The starting design is an antibody Fv that sits against the strands of a cold-shock protein. Its third heavy-chain loop pairs with the target's backbone, while the light-chain loops gather alongside.

Target: MQGTVATYDAATRSGVLLLDDGTELAFPARAFDASGLRLLRLGQRVRVETDGAGEIVRVTLPTMP

Starting design: VH: EVQLVQSGAEVKKPGSSVKVSCKASGGTFSGRAVSWVRQAPGQGLEWMGGILSFVGLLNYAQKFQGRVTITADESTSTAYMELSSLRSEDTAVYYCARGPKQELLYLASWGQGTLVTVSS VL: NFMLTQPHSVSESPGKTVTISCTRSSGSIGSHSVYWYQQRPGSAPTTVIYRNKYRPSGVPDRFSGSIDSSSNSASLTISGLKTEDEADYYCQSGDMRKFIMVFGGGTKLTVL

Modelled complex:
Amino acid sequence: MQGTVATYDAATRSGVLLLDDGTELAFPARAFDASGLRLLRLGQRVRVETDGAGEIVRVTLPTMP
Amino acid sequence: EVQLVQSGAEVKKPGSSVKVSCKASGGTFSGRAVSWVRQAPGQGLEWMGGILSFVGLLNYAQKFQGRVTITADESTSTAYMELSSLRSEDTAVYYCARGPKQELLYLASWGQGTLVTVSS
Amino acid sequence: NFMLTQPHSVSESPGKTVTISCTRSSGSIGSHSVYWYQQRPGSAPTTVIYRNKYRPSGVPDRFSGSIDSSSNSASLTISGLKTEDEADYYCQSGDMRKFIMVFGGGTKLTVL
Repeated sequence: MQGTVATYDAATRSGVLLLDDGTELAFPARAFDASGLRLLRLGQRVRVETDGAGEIVRVTLPTMP
Repeated sequence: EVQLVQSGAEVKKPGSSVKVSCKASGGTFSGRAVSWVRQAPGQGLEWMGGILSFVGLLNYAQKFQGRVTITADESTSTAYMELSSLRSEDTAVYYCARGPKQELLYLASWGQGTLVTVSS
Repeated sequence: NFMLTQPHSVSESPGKTVTISCTRSSGSIGSHSVYWYQQRPGSAPTTVIYRNKYRPSGVPDRFSGSIDSSSNSASLTISGLKTEDEADYYCQSGDMRKFIMVFGGGTKLTVL
């Protein structure tokens, strides 16, 4: 699932996304940290990965593996 | 599914405070936004504020800023709303509502409501 | 900072179709999702549409939601009206950047 960064707080490494299906999704630091990125920017496109229970485990760039 | 069970009706005097509880039966508030919404007799729904502890988000509608306090206790699966300096205009049914996991603005489940009557 | 405006009331006959509008006063309606709730007298609200157009399990497919960017509005459409559809209907949206929610003023649907 892809979406757009609505907020990102560098101090907490957490934020909010608007996913393409309209979900307004909060992501925790551990999901951001799993990307290996140093920061996210407002308006940036991202890909969200979930586990089998639907928990967000990674927020990363659409082009990354 | 999960039910949100609120504390019972209350009658209060002007100037006092009320604290309404909302317990998630058979589940938790972990990772889920909880909002408080009130409805005065014959009136519409009015958002008061909400909390998503998962990412440290808490906000109140400007109208209630300074009079409302919203908290959540994960160990008891219970959220609270406290409204101080009560006036007759605060007579309303107070609802808690909960979102799906990690979703910020969707109120998927609602408690049964708590009538708070403020009268002299 | 924004309002959602709904008609105060609408009425229509059983079997017909009604559309309830929800107009956002500032900011784009498409920047945040719109949710629709039904409230019967004496009961808590329940969802009939989430994320603009999706129905929860148990909501009949005669309920549909849509967005119109040109009028900056959302719509709830109920086809094949039944007397049990008589209720108050609220749209809700918000500002995810500020963690703010806003309800429309509500629409009383009468099925004559």

Binder residues are marked HC (heavy chain) or LC (light chain) and numbered sequentially along each chain; unmarked residues are the target's. HC Gln102 and HC Leu104 form backbone hydrogen bonds with Ala26 and Glu24, respectively, and LC Ser33, LC Tyr35 and LC Arg51 meet the stretch from Asp21 to Glu24. None of these binders has been made or tested, so structures and outcomes alike are computed.

Consider phenylalanine in place of LC Ser33, which hydrogen-bonds to Glu24 and the Gly22 backbone. Does it raise, lower or preserve binding? It lowers predicted binding. The ring lies against Val16, Glu24, Leu25 and Ala26, but the Gly22 bond is gone and the antibody sits differently, suggesting that the original arrangement has no room for it.

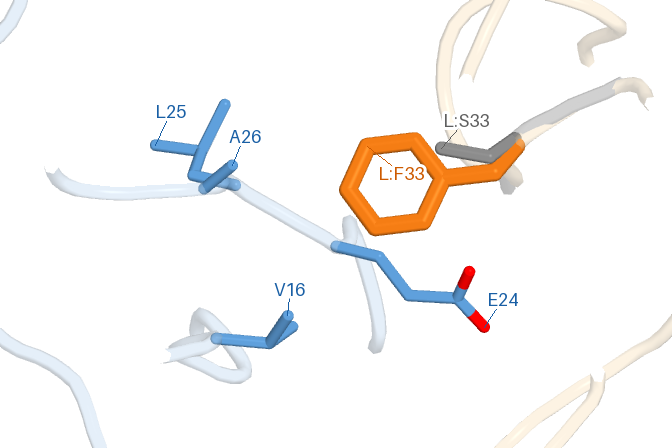
Phenylalanine (orange) in place of LC Ser33 (gray), with target Val16, Glu24, Leu25 and Ala26 (blue) and the old binder laid onto the new pose. Dashes in these pictures mark polar contacts in a single prediction; the text follows the consensus of the predictions, so the two can differ.

HC Gln102 rests against Leu25 and Ile56, besides bonding to Ala26. Would valine in its place hold the target more firmly than the incumbent, the best design so far? No, far less firmly, by prediction. No reliable bound arrangement emerges. A short, branched side chain probably cannot fill the space glutamine occupies.

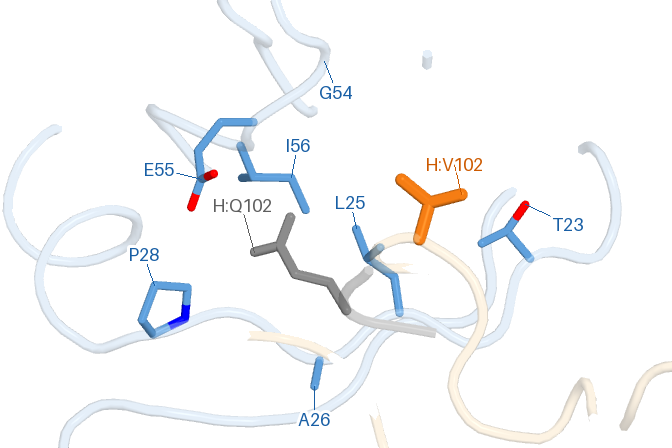
Valine in place of HC Gln102, overlaid on the earlier pose near Leu25, Ala26 and Ile56.

Is binding diminished with lysine in place of HC Leu57, which has no consistent target contact? Yes, it is predicted to be. Lysine only grazes Thr7 and Val16, while HC Phe54 loses its packing with Arg30, HC Val55 with Ser14, and HC Leu104 with Glu24. The leucine may help position its neighbors.

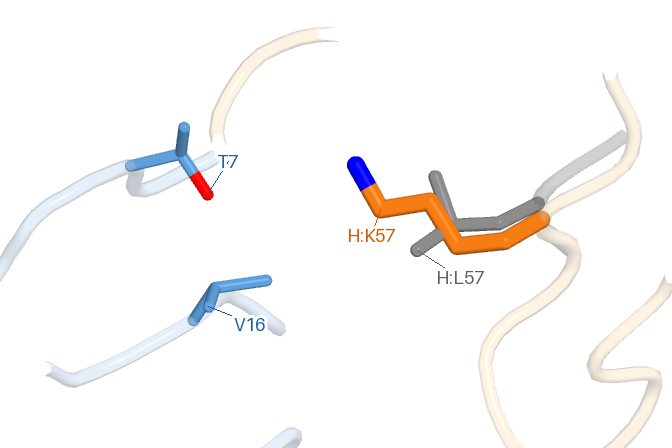
Lysine in place of HC Leu57, near Thr7 and Val16.

With asparagine in place of HC Gln102, the residue lying on Leu25 and Ile56, is binding tightened or loosened? Greatly loosened, by the look of the model, which cannot settle on a placement. Asparagine keeps the amide but is a carbon shorter, so reach seems to matter here.

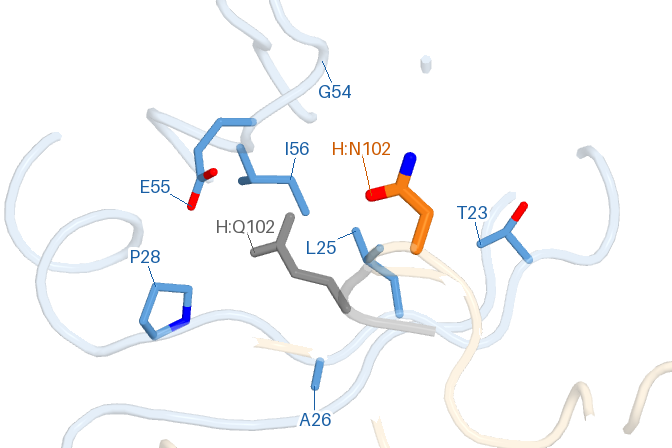
Asparagine in place of HC Gln102, overlaid on the earlier pose beside Leu25, Ala26 and Ile56.

Take arginine in place of HC Leu104, which nestles against Val16 and Glu24. Does binding rise, fall or hold? It is predicted to fall steeply, leaving no trustworthy pose. Although Glu24 offers an opposite charge, a long, charged side chain is probably a poor match for the nonpolar surface of Val16.

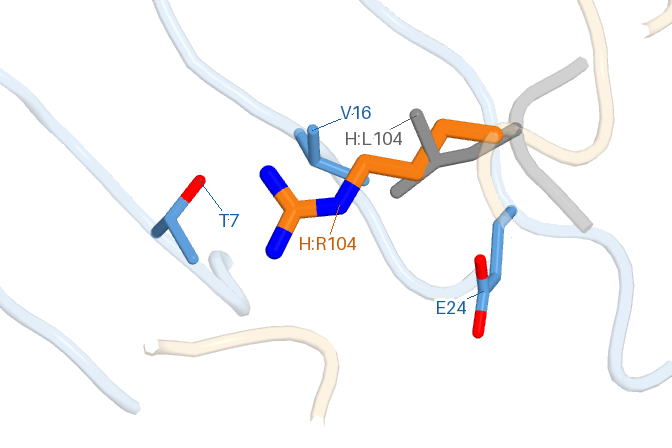
Arginine in place of HC Leu104, with Thr7, Val16 and Glu24.

LC Arg97 lies along Ala6 and Thr7 and hydrogen-bonds to the Ala6 backbone. Does leucine in its place give a firmer grip? No, the modelled grip is weaker. Leucine still touches both residues, but its side chain cannot donate a hydrogen bond, which likely accounts for the loss.

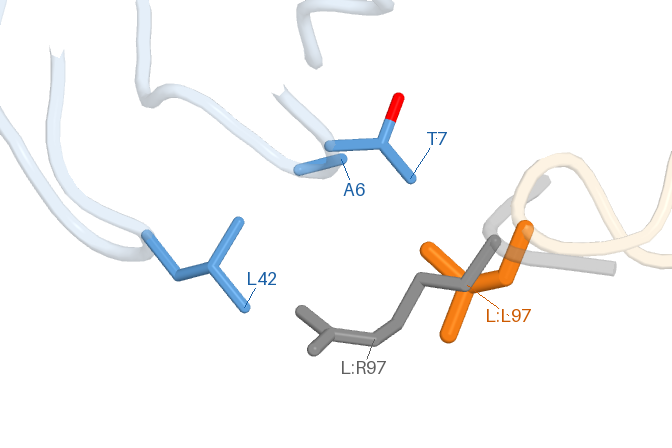
Leucine in place of LC Arg97, with Ala6, Thr7 and Leu42.

LC Arg51 spans Asp21, Gly22 and Thr23, with a salt bridge to Asp21 and hydrogen bonds to Thr23 and the Asp21 backbone. Does lysine in its place diminish binding? Yes, severely, in the prediction, and the mutant has no dependable placement. Charge alone appears insufficient: arginine's flat guanidinium group can bridge partners that lysine's amine may not reach together.

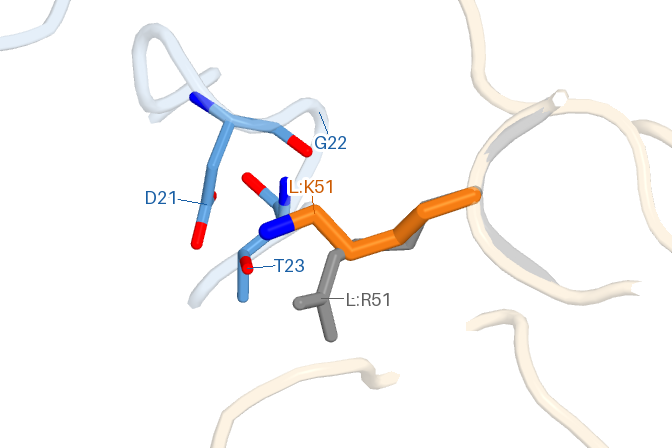
Lysine in place of LC Arg51, overlaid on the earlier pose by Asp21, Gly22 and Thr23.

HC Phe54 leans on Pro28 and Arg30. With glutamate in its place, is binding tightened or loosened? Seemingly neither: predicted binding is about the same, and the incumbent stays. Glutamate forms a salt bridge with Arg30, perhaps making up for the lost ring contacts.

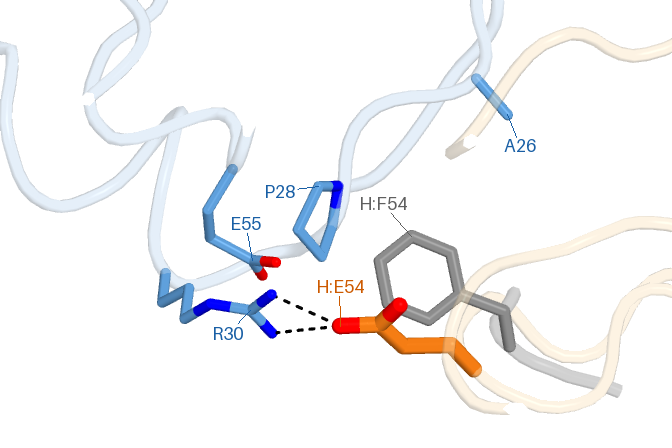
Glutamate in place of HC Phe54, near Pro28 and Arg30.

Consider tyrosine in place of HC Gln102, which contacts Leu25, Ala26 and Ile56. Is binding raised, lowered or preserved? It is predicted to be raised, and this mutant becomes the incumbent. Tyrosine keeps those contacts, rests against Glu55, and hydrogen-bonds to Arg30 and Glu55. Its ring seems to cover the nonpolar patch while carrying a hydroxyl to charged residues beyond the reach of valine or asparagine.

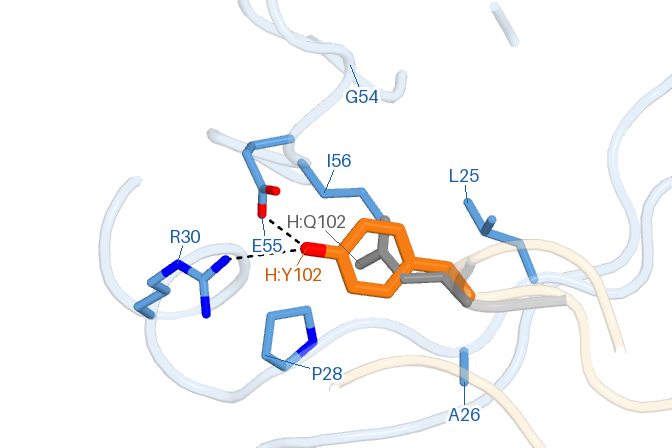
Tyrosine in place of HC Gln102, among Leu25, Ala26, Arg30, Glu55 and Ile56.

Would asparagine in place of LC Ser33, the partner of Gly22 and Glu24, leave the target more firmly bound than the incumbent does? No, less firmly, as computed. Asparagine bonds to both, but LC Tyr35 loses its hydrogen bond to Glu24, HC Leu105 its contact with Glu24, and LC Arg51 its packing against Asp21. As with phenylalanine, extra bulk here seems to unsettle the surroundings.

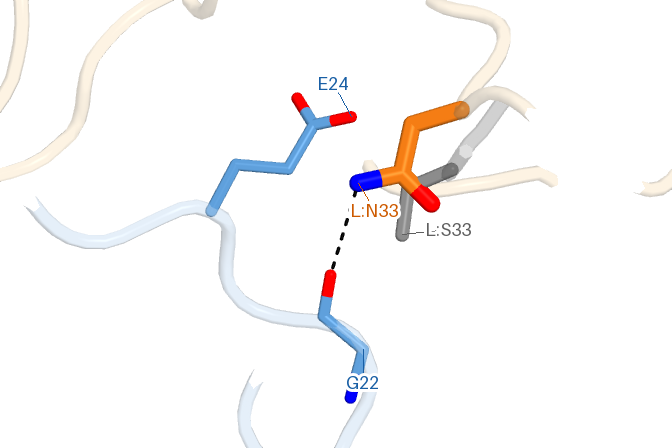
Asparagine in place of LC Ser33, beside Gly22 and Glu24.

Is binding diminished with phenylalanine in place of HC Leu105, which sits against Glu24? No, predicted binding is enhanced, and the replacement is carried forward. The ring also meets Glu24. Elsewhere, HC Val55 and HC Leu104 gain packing with Ala26, and LC Ser33 with Glu24, while LC Arg97 loses its packing with Ala6. The larger side chain may seat the central loops more snugly.

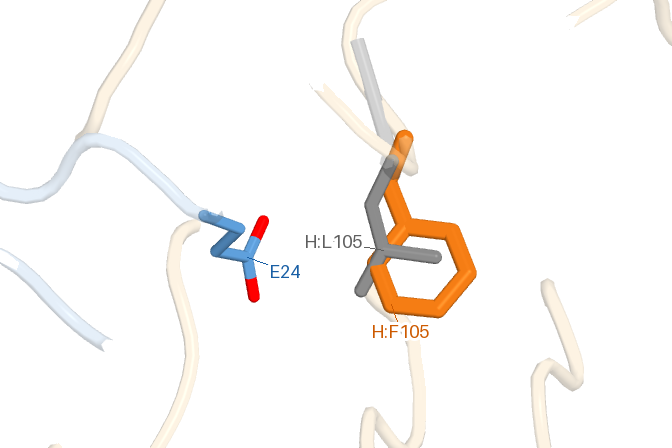
Phenylalanine in place of HC Leu105, next to Glu24.

HC Leu104 now touches Val16 and Ala26 while keeping its backbone bond to Glu24. Does glycine in its place tighten or loosen binding? It loosens modelled binding sharply, and no convincing complex forms. Removing the side chain probably uncovers Val16 and makes the paired backbone too flexible.

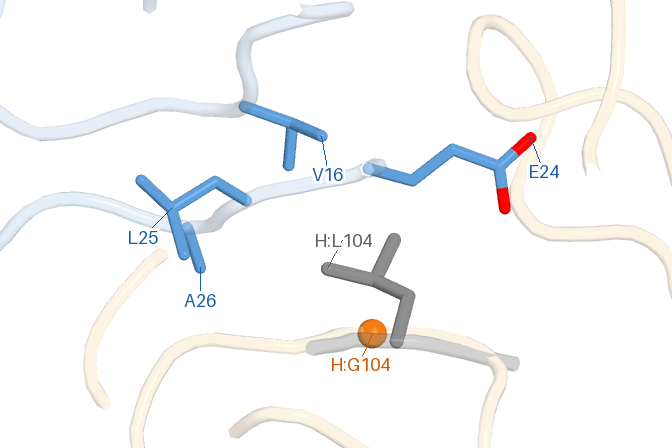
Glycine in place of HC Leu104, with Val16, Glu24 and Ala26.

What about phenylalanine in place of HC Leu104, over the same Val16 and Ala26: does binding rise, fall or hold? The prediction is a large fall. The ring merely brushes Glu24, although HC Val55 gains contact with Pro28. Taken with arginine and glycine, this suggests that the site needs leucine's size and shape as well as its greasiness.

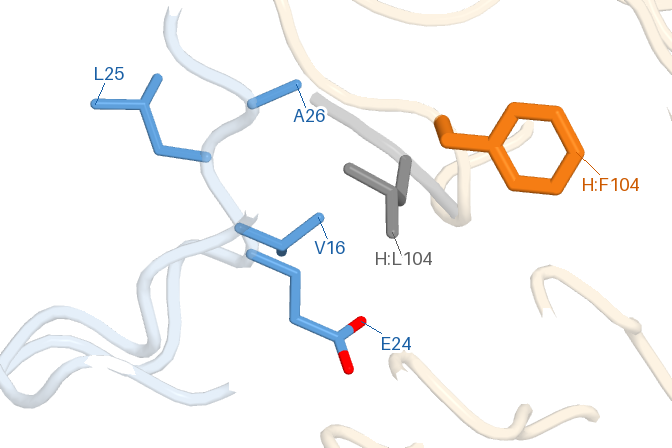
Phenylalanine in place of HC Leu104, with Val16, Glu24 and Ala26.

In the incumbent, HC Phe54 rests only on Pro28. Does aspartate in its place hold the target more firmly? Yes, by prediction, and this mutant takes over. Aspartate hardly meets Pro28, but HC Val55 and HC Tyr102 now pack there, and HC Lys101 gains a hydrogen bond to the Ala53 backbone. Shedding the ring may let these residues settle closer. Glutamate made no clear difference earlier, but it is longer and was tried on a different incumbent, so the cause remains uncertain.

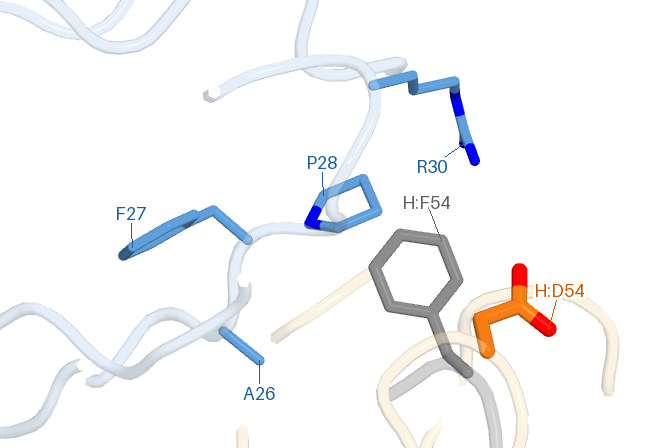
Aspartate in place of HC Phe54, near Ala26, Phe27, Pro28 and Arg30.

Is binding diminished with tyrosine in place of HC Leu52, which just skims Ala26? Yes, the computed loss is large. Tyrosine makes fuller contact with Ala26, while HC Lys101 loses its bond to Ala53. Crowding is possible, but these contacts do not explain so big a drop.

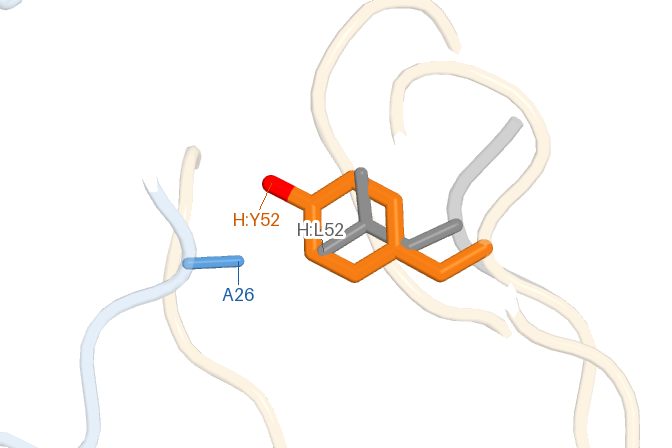
Tyrosine in place of HC Leu52, beside Ala26.

With methionine in place of LC Ser31, which scarcely reaches Leu18, is binding tightened or loosened? Seemingly neither, according to the model, so the incumbent stays. Methionine also only grazes Leu18, suggesting that this position contributes little.

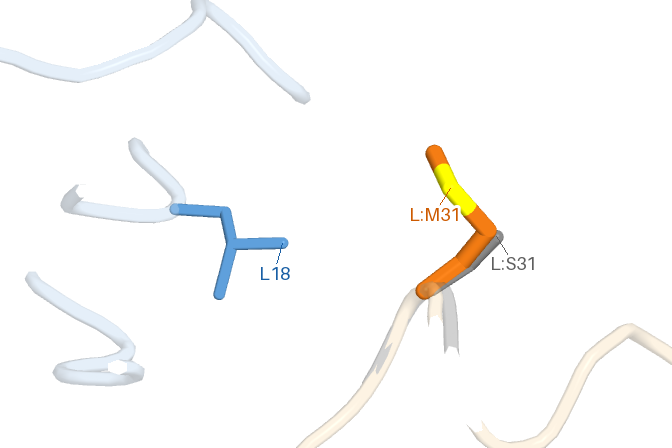
Methionine in place of LC Ser31, near Leu18.

The best design overall has tyrosine in place of HC Gln102, phenylalanine in place of HC Leu105 and aspartate in place of HC Phe54. It is predicted to bind far better than the start, with a confidently modelled interface.

Final design: VH: EVQLVQSGAEVKKPGSSVKVSCKASGGTFSGRAVSWVRQAPGQGLEWMGGILSDVGLLNYAQKFQGRVTITADESTSTAYMELSSLRSEDTAVYYCARGPKYELFYLASWGQGTLVTVSS VL: NFMLTQPHSVSESPGKTVTISCTRSSGSIGSHSVYWYQQRPGSAPTTVIYRNKYRPSGVPDRFSGSIDSSSNSASLTISGLKTEDEADYYCQSGDMRKFIMVFGGGTKLTVL

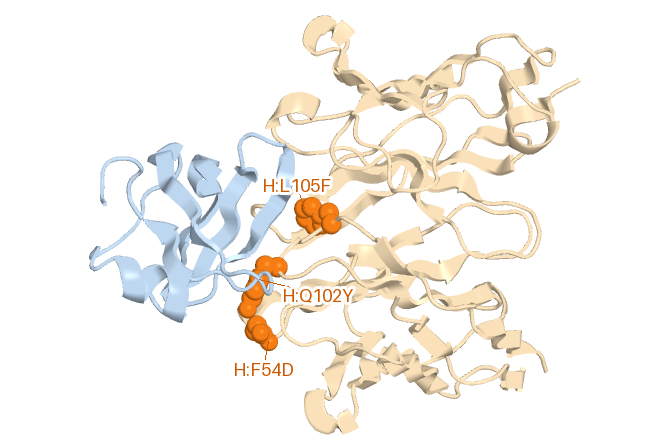
The whole final complex, with the target pale blue, the binder pale orange and the side chains that differ from the start as orange spheres.

The predictions favor a binder whose third heavy-chain loop pairs with the backbone of Glu24 and Ala26. At HC 102 they prefer tyrosine, which covers Leu25 and Ile56 and reaches Arg30 and Glu55. HC 104 does best with leucine against Val16, and HC 105 with an aromatic ring beside Glu24. On the light chain, they favor arginine at LC 51 for Asp21 through Thr23, a small serine at LC 33, and arginine over leucine at LC 97. HC Val55, HC Lys101, HC Glu103, LC Tyr35 and LC Met96 also line the interface, though no mutant tests them.

At the edge, HC 54 accepts an acidic side chain, with aspartate favored in the final setting, and LC 31 tolerates methionine. The predictions argue against short side chains at HC 102, against arginine, glycine or phenylalanine at HC 104, against added bulk at LC 33 or HC 52, and against lysine at HC 57 or LC 51.